The target is an archaeal OB domain-containing protein, possibly a single domain of a longer chain.

Target sequence: MINEYNLPYKDKYIKDLKKEDVKVAISGIIIHKEEDKLVIDDGSGNILVTLSANVGVNSFVKLYGNLLPYEEKFEIHGHFVKNLDNVDKQLYKKAMDVIINSV

The starting design is an 81-residue helical minibinder: DEEFSDDELAKLIVLVYRTVEGSEKKKRKIIKILKSLGIEFSEEDEDEDYDFIVALEKALKKLNKKNYKIFIKGVKKLLNQ

Predicted structure:
């Protein structure tokens, strides 16, 4: 394995995405799906993701990818996605909120 | 009482998550502590959907007031290394 320490994925809310963000992790619901496109909604916003994945609309997921500028917004080049449908969503979101908002 | 609030659990999950972040050695030590308390921890296996926070959620929900004190003592030792 040639990949010892790459940039870690940063857990982010969609509303807080910035141009300097490179690798991001977004936790949210799939609200739209096409062949190689997903739209994920994390409660703060939604974002287009380019990824072919075996996840369904309304699935709760954690999406990992590279942030790409697109016009006045962002999109994500997806790397992989994890299906979290069996999680206690409320507890998971509380934990994630602490992670993201820690200063 | 025996149950922790969601807020308490979320803080504990994050404490453990950050304590072991980037260290397989610390992660194994946490898993050993939980196992010694009779709490199984789902390890990274063939599961493509495995998420460490989810695994922590399932494991830490099983803590009670007695074994919580033992567990937190172990976590604090890892923080102070």
């Amino acid at each position: 394995m040639i990949n010892e320490y790459n940039l870690p994925y940063k857990d982010k809310y969609i509303k807080d995405l910035k141009k300097e963000d490179v690798k991001v992790a977004i936790s949210g619901i799939i609200i739209h799906k096409e062949e190689d496109k997903l739209v994920i909604d994390d409660g703060s916003g939604n974002i287009l993701v380019t990824l072919s994945a075996n996840v369904g609309v309304n699935s709760f997921v954690k999406l990992y990818g590279n942030l790409l500028p697109y016009e006045e917004k962002f999109e994500i080049h997806g790397h992989f996605v994890k299906n979290l449908d069996n999680v206690d969503k409320q507890l998971y979101k509380k934990a994630m909120d602490v992670i993201i908002n820690s200063v | 009482d025996e149950e922790f609030s969601d807020d308490e659990l979320a803080k504990l999950i994050v404490l453990v998550y950050r304590t072991v972040e980037g260290s397989e050695k610390k992660k194994r030590k946490i898993i050993k502590i939980l196992k010694s308390l009779g709490i199984e921890f789902s390890e990274e296996d063939e599961d493509e959907d495995y998420d460490f926070i989810v695994a922590l959620e399932k494991a830490l929900k099983k803590l009670n007031k007695k074994n919580y004190k033992i567990f937190i003592k172990g976590v604090k030792k890892l923080l102070n290394q």

The site centres on a target helix that presents L91, Y92, A95, V98 and I99, with the charged D88 and K94 alongside. Binder helices 1 and 3 lie against it, while the binder loop at positions 49 to 51 reaches target strand residues K62, K82 and N83. All structures and binding effects here are computed, not measured.

## Design 1

The substitutions are D6->E in helix 1 and I53->V in helix 3, where the original residues rest against target K94 and Y92, respectively. Predicted association is disfavored relative to the starting design, which remains the running best. The model cannot place this binder reliably, so contacts offer no explanation.

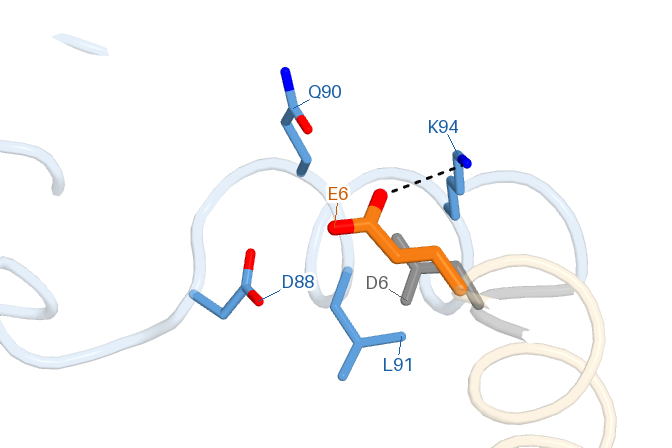
D6->E near target D88 and K94, with the old side chain gray, the new one orange and target residues blue. In every panel, a dashed line is a polar contact in that particular model; the discussion ignores those that don't recur across predictions.

## Design 2

Helix 1 takes I13->M, V14->K and R18->L. I13 touches target L91, V14 sits against target A95, V98 and I99, and R18 hydrogen-bonds to target S102 and the I99 backbone. Modelled association seems to deteriorate, and no dependable pose emerges. A lysine facing a hydrophobic patch is one plausible cost.

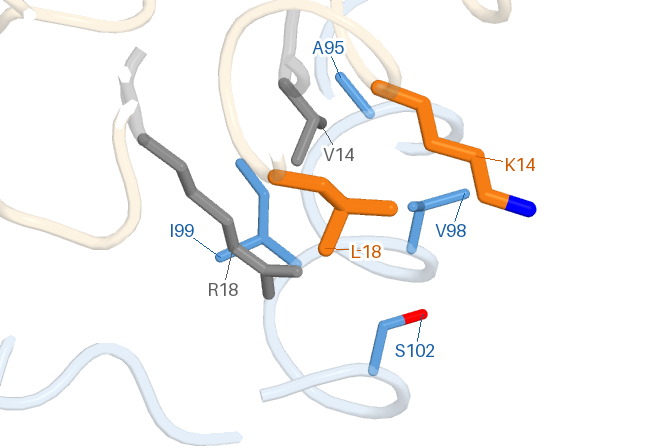
V14->K and R18->L beside target A95, V98, I99 and S102.

## Design 3

V14->A and R18->K alter two of the same contacts around target I99, while K58->Q replaces a helix 3 residue with no steady partner on the target. The prediction is that the target will be bound far better than by the running best, and all three are carried forward.

A14 packs against target V98, and K18 only grazes target I99 and S102. Elsewhere, binder Y17 gains a hydrogen bond to target D11, and binder D51 and I53 gain packing on target Y92 and I99, respectively, although binder E57 loses its bond to the target D88 backbone. Less bulk on helix 1 may let the binder settle more snugly, but no single substitution can take the credit.

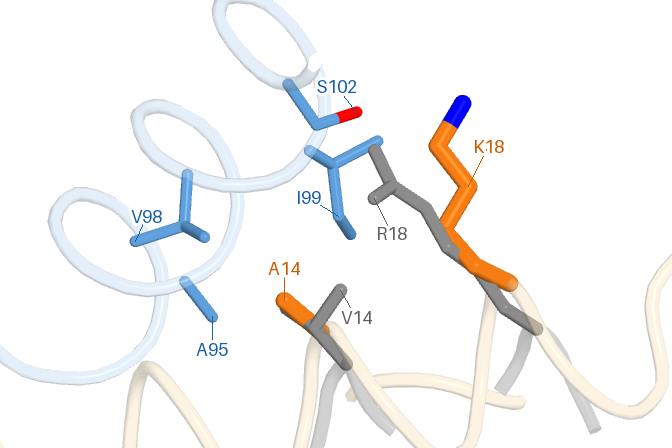
V14->A and R18->K beside target V98, I99 and S102.

## Design 4

I13->M and A14->F change residues touching target L91, A95 and V98. D49->A replaces a loop residue that lies on target K82 and N83 and hydrogen-bonds to the latter's backbone. Once these are introduced, the computed interaction weakens greatly, leaving no reliable pose. Crowding by phenylalanine or loss of the loop bond could contribute.

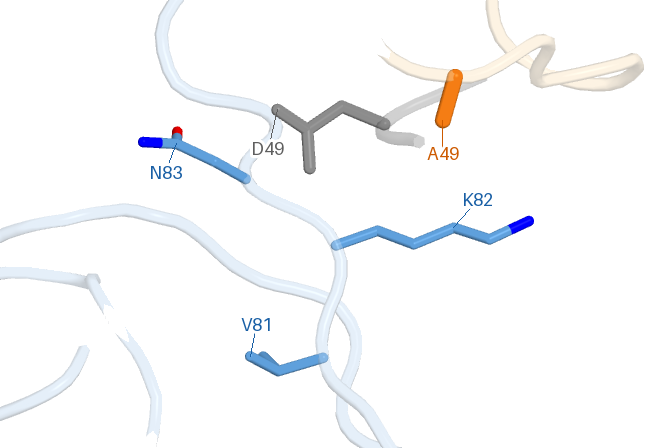
D49->A near target V81, K82 and N83, with the variant laid onto the earlier design's pose.

## Design 5

K11->N changes a helix 1 residue that just brushes target V98, and V54->I enlarges a helix 3 residue seated on target V87 and Y92. For this binder, predicted association is strongly disfavored relative to the running best. Its placement is uncertain, so limited room at position 54 is only a guess.

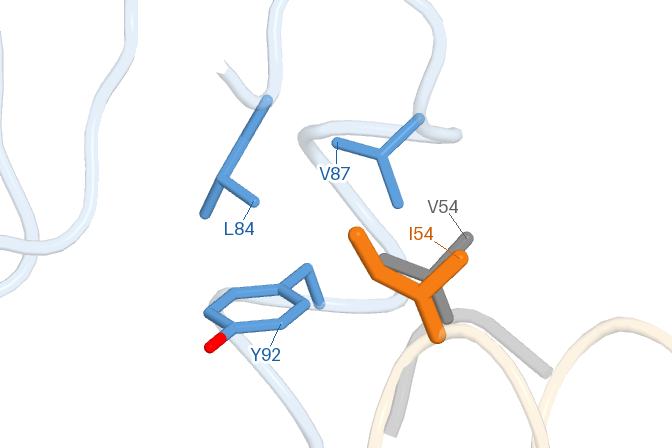
V54->I beside target L84, V87 and Y92.

## Design 6

D6->Q removes a negative charge near target D88, while D49->K and Y50->R alter loop residues hydrogen-bonded to target N83 and K82. With these, modelled association seems to deteriorate.

Q6 hydrogen-bonds to target D88 and touches target L91, but neither new loop residue keeps a steady contact. Repulsion from target K82 may outweigh any gain on helix 1.

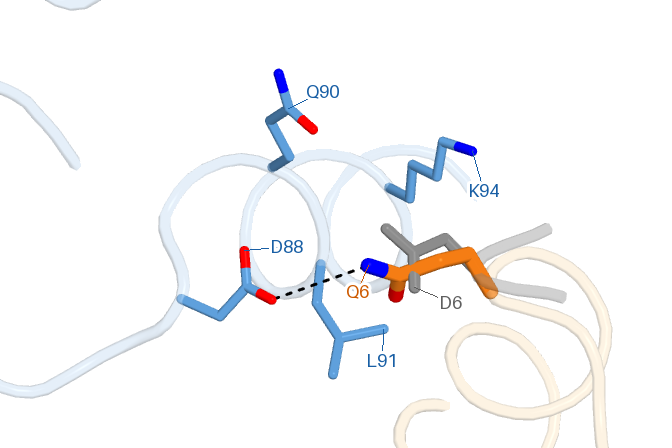
D6->Q near target D88, L91 and K94.

## Design 7

A10->M lengthens a helix 1 residue tucked against target K94 and A95, and E48->M changes a loop residue that skims target K82. The target is expected to be bound far worse than by the running best. There is no trustworthy pose to inspect, though methionine may be too large for the alanine's space.

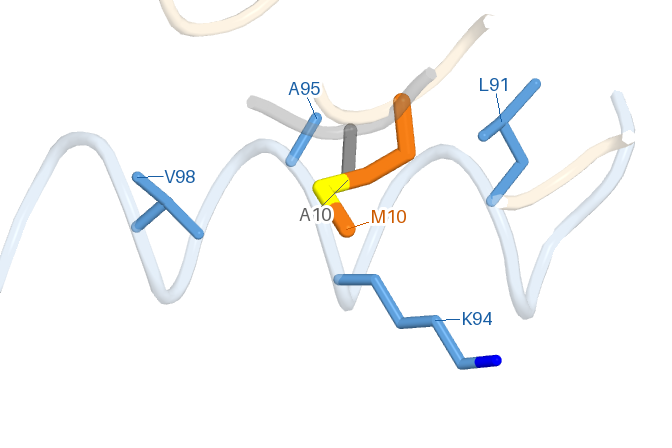
A10->M among target L91, K94, A95 and V98.

## Design 8

Y50->M comes with I53->S. Y50 makes a backbone hydrogen bond to target K82, and I53 spans target Y92 and I99. The predicted interaction weakens sharply, and the binder finds no clear placement. Serine probably cannot replace isoleucine's hydrophobic packing, although the lost tyrosine may matter too.

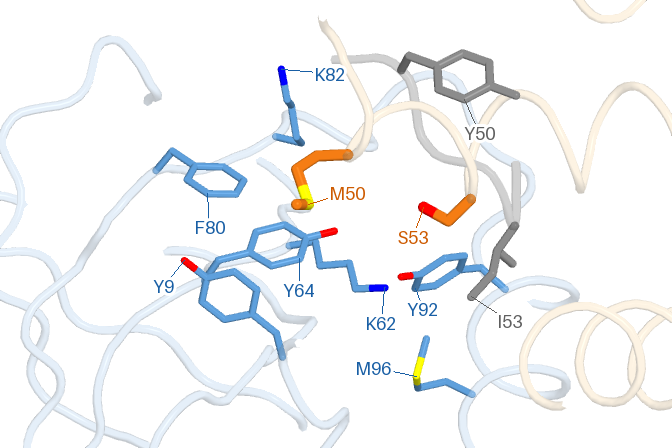
I53->S and Y50->M with target K62, Y64, K82, Y92 and M96.

## Design 9

D7->E lengthens a helix 1 residue salt-bridged to target K94, and V54->L enlarges the contact with target V87 and Y92. Computed association is disfavored relative to the running best. E7 keeps the salt bridge, whereas L54 retains target V87 but loses Y92, suggesting that leucine fits less well.

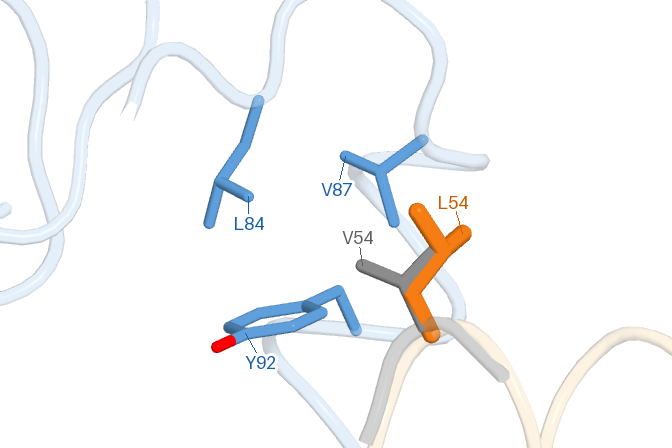
V54->L beside target L84, V87 and Y92.

## Design 10

A10->L adds bulk against target K94 and A95, and E57->D shortens a helix 3 residue lying on target L91. Modelled association seems to deteriorate markedly.

Both new residues touch target L91, but the binder shifts: its D7 loses the salt bridge to target K94, and its I13 leaves target L91. Leucine probably wedges helix 1 out of position.

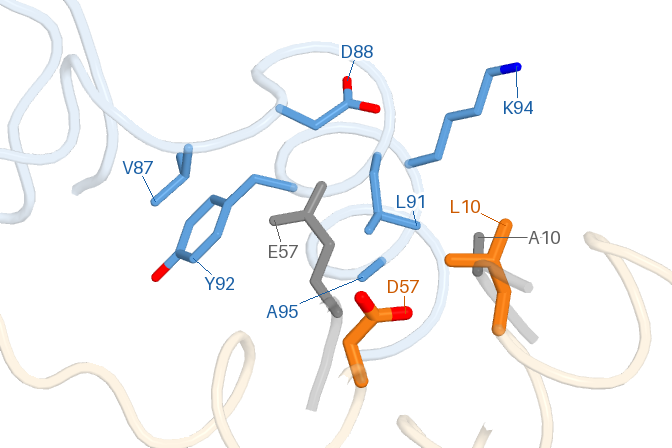
A10->L and E57->D around target D88, L91, K94 and A95.

## Design 11

D6->G removes the side chain near target D88. D51->S replaces a loop residue that salt-bridges to target K62 and hydrogen-bonds to target Y92. The target is predicted to be bound far worse than by the running best, with no convincing pose. Losing the carboxylate may release the loop, and glycine may loosen helix 1.

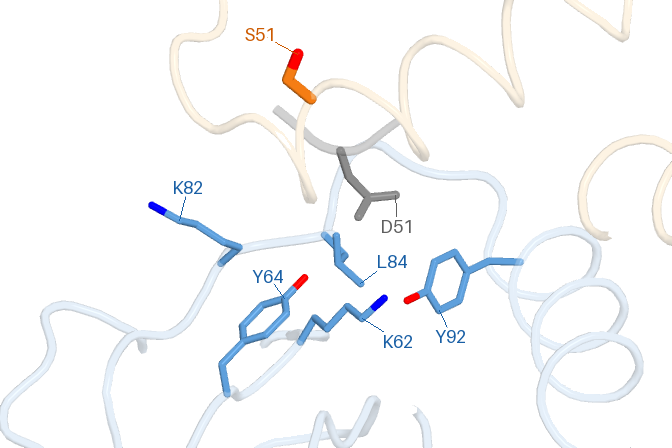
D51->S near target K62, L84 and Y92.

## Design 12

V54->A trims the residue on target V87 and Y92, and N67->D changes a helix 4 position without steady target contact. Once they are introduced, the predicted interaction strengthens, making this the running best.

A54 only brushes those two target residues, and D67 stays clear. Binder E57 regains its hydrogen bond to the target D88 backbone, and binder K61 packs against target L91. Alanine may let helix 3 seat better, though the added charge could also contribute.

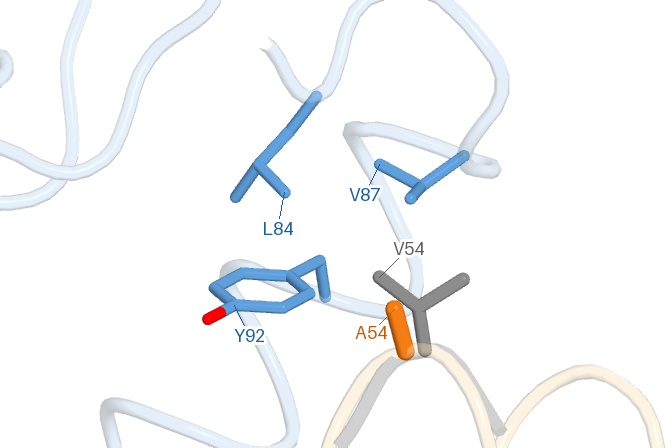
V54->A beside target L84, V87 and Y92.

## Design 13

A10->V puts a branched residue against target K94 and A95, and I53->V shortens the contact with target Y92 and I99. Predicted association is strongly disfavored relative to the running best.

V10 trades target A95 for V98, and V53 no longer reaches target I99. Binder D7 loses its salt bridge, and binder D49 its hydrogen bond. Excess bulk at 10 and insufficient reach at 53 are both plausible causes.

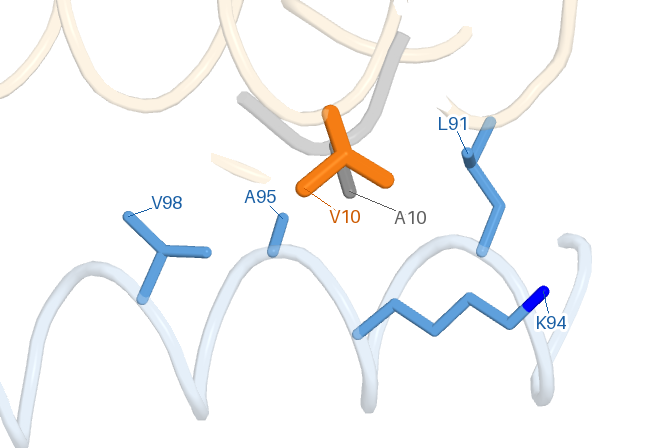
A10->V among target K94, A95 and V98.

## Design 14

D6->E lengthens the acid near target D88, and L78->I changes a helix 4 residue with no steady target contact. Modelled association seems to improve, and both are carried forward.

E6 remains near target D88 but now packs against target L91 and K94 and salt-bridges to the latter. The extra reach probably helps. The same substitution appears in the unsuccessful design 1, but on a different background and paired with I53->V.

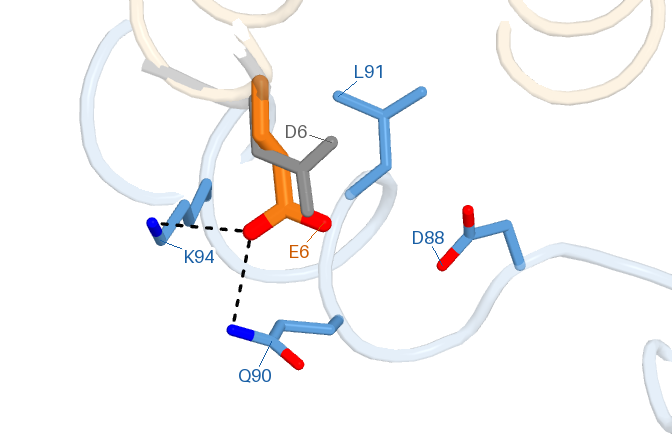
D6->E near target D88, L91 and K94.

## Design 15

E6->R reverses a charge paired with target K94, K11->E reverses one at the edge of target V98, and Y50->R changes the residue backbone-bonded to target K82. The target is expected to be bound worse than by the running best.

R6 salt-bridges to target D88 and E11 packs against target V98. However, R50 scarcely meets target K82, binder D49 loses its hydrogen bond, and binder K18 leaves target I99. As in design 6, positive charge may unsettle the loop.

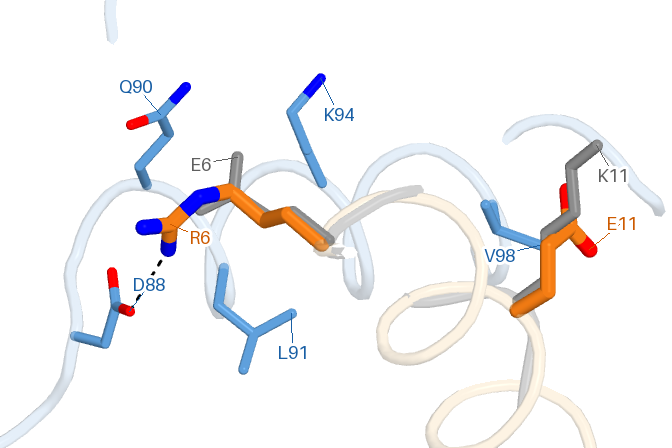
E6->R and K11->E with target D88, K94 and V98.

## Design 16

E6->R and D7->I replace both acids paired with target K94. The computed interaction weakens greatly. R6 pairs with target D88, and I7 makes no lasting contact. Binder E3 picks up target K94, but apparently cannot make up for the original salt bridges.

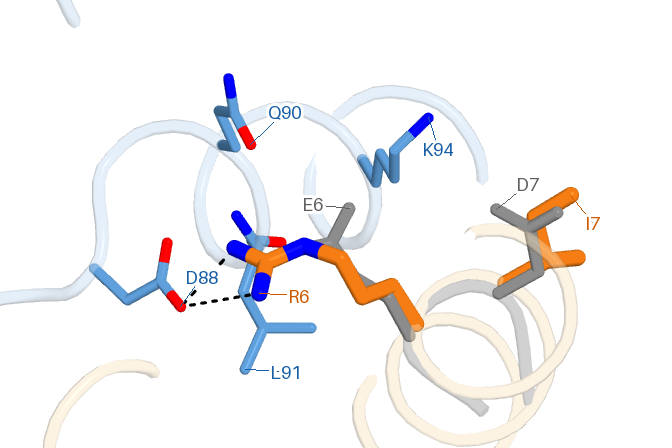
E6->R and D7->I near target D88, L91 and K94.

## Design 17

I53->T and A54->G shrink neighbours that cover target Y92, I99 and V87. Predicted association is strongly disfavored relative to the running best.

T53 keeps target Y92 but loses I99, and G54 hardly reaches target V87. Binder D49 and D51 lose their hydrogen bonds to target N83 and Y92. Reduced packing and a more flexible helix may disturb the adjoining loop.

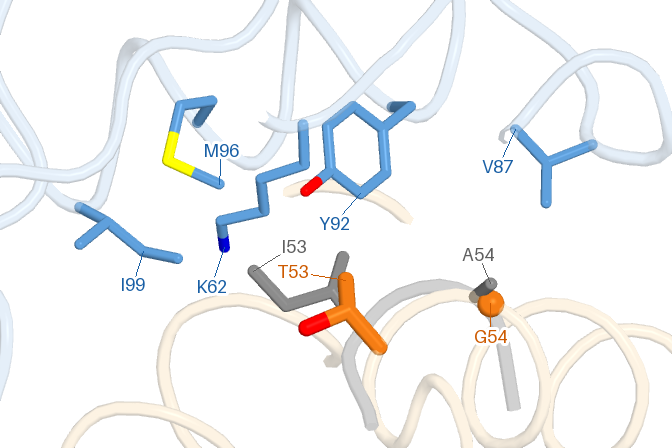
I53->T and A54->G with target V87, Y92 and I99.

## What the predictions favor

The best overall is design 14, predicted to bind far better than the start, with a confidently modelled interface. It carries D6->E, V14->A, R18->K, V54->A, K58->Q, N67->D and L78->I.

Final sequence: DEEFSEDELAKLIALVYKTVEGSEKKKRKIIKILKSLGIEFSEEDEDEDYDFIAALEQALKKLNKKDYKIFIKGVKKILNQ

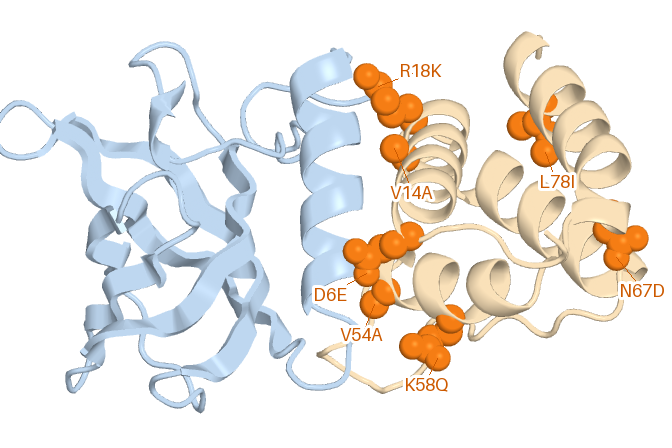
The final complex, with the target pale blue, the binder pale orange and side chains that differ from the start as orange spheres.

Because substitutions come in groups, preferences at single positions are inferences. Against the target helix, the predictions favor alanine at binder positions 10, 14 and 54, surrounded by larger hydrophobic residues: L9 and I13 on target L91, Y17 on target I99, and I53 across target Y92 and I99.

Around that core they favor acids: binder E6 and D7 for target K94, D49 for the target N83 backbone, D51 for target K62 and Y92, and E57 for the target D88 backbone. Binder K18 and K61 complete the rim at target S102 and D88. The predictions argue against bulk at binder positions 10, 14 and 54, shorter or polar residues at 53, glycine in the contacting helices, and positive charge at 49 and 50.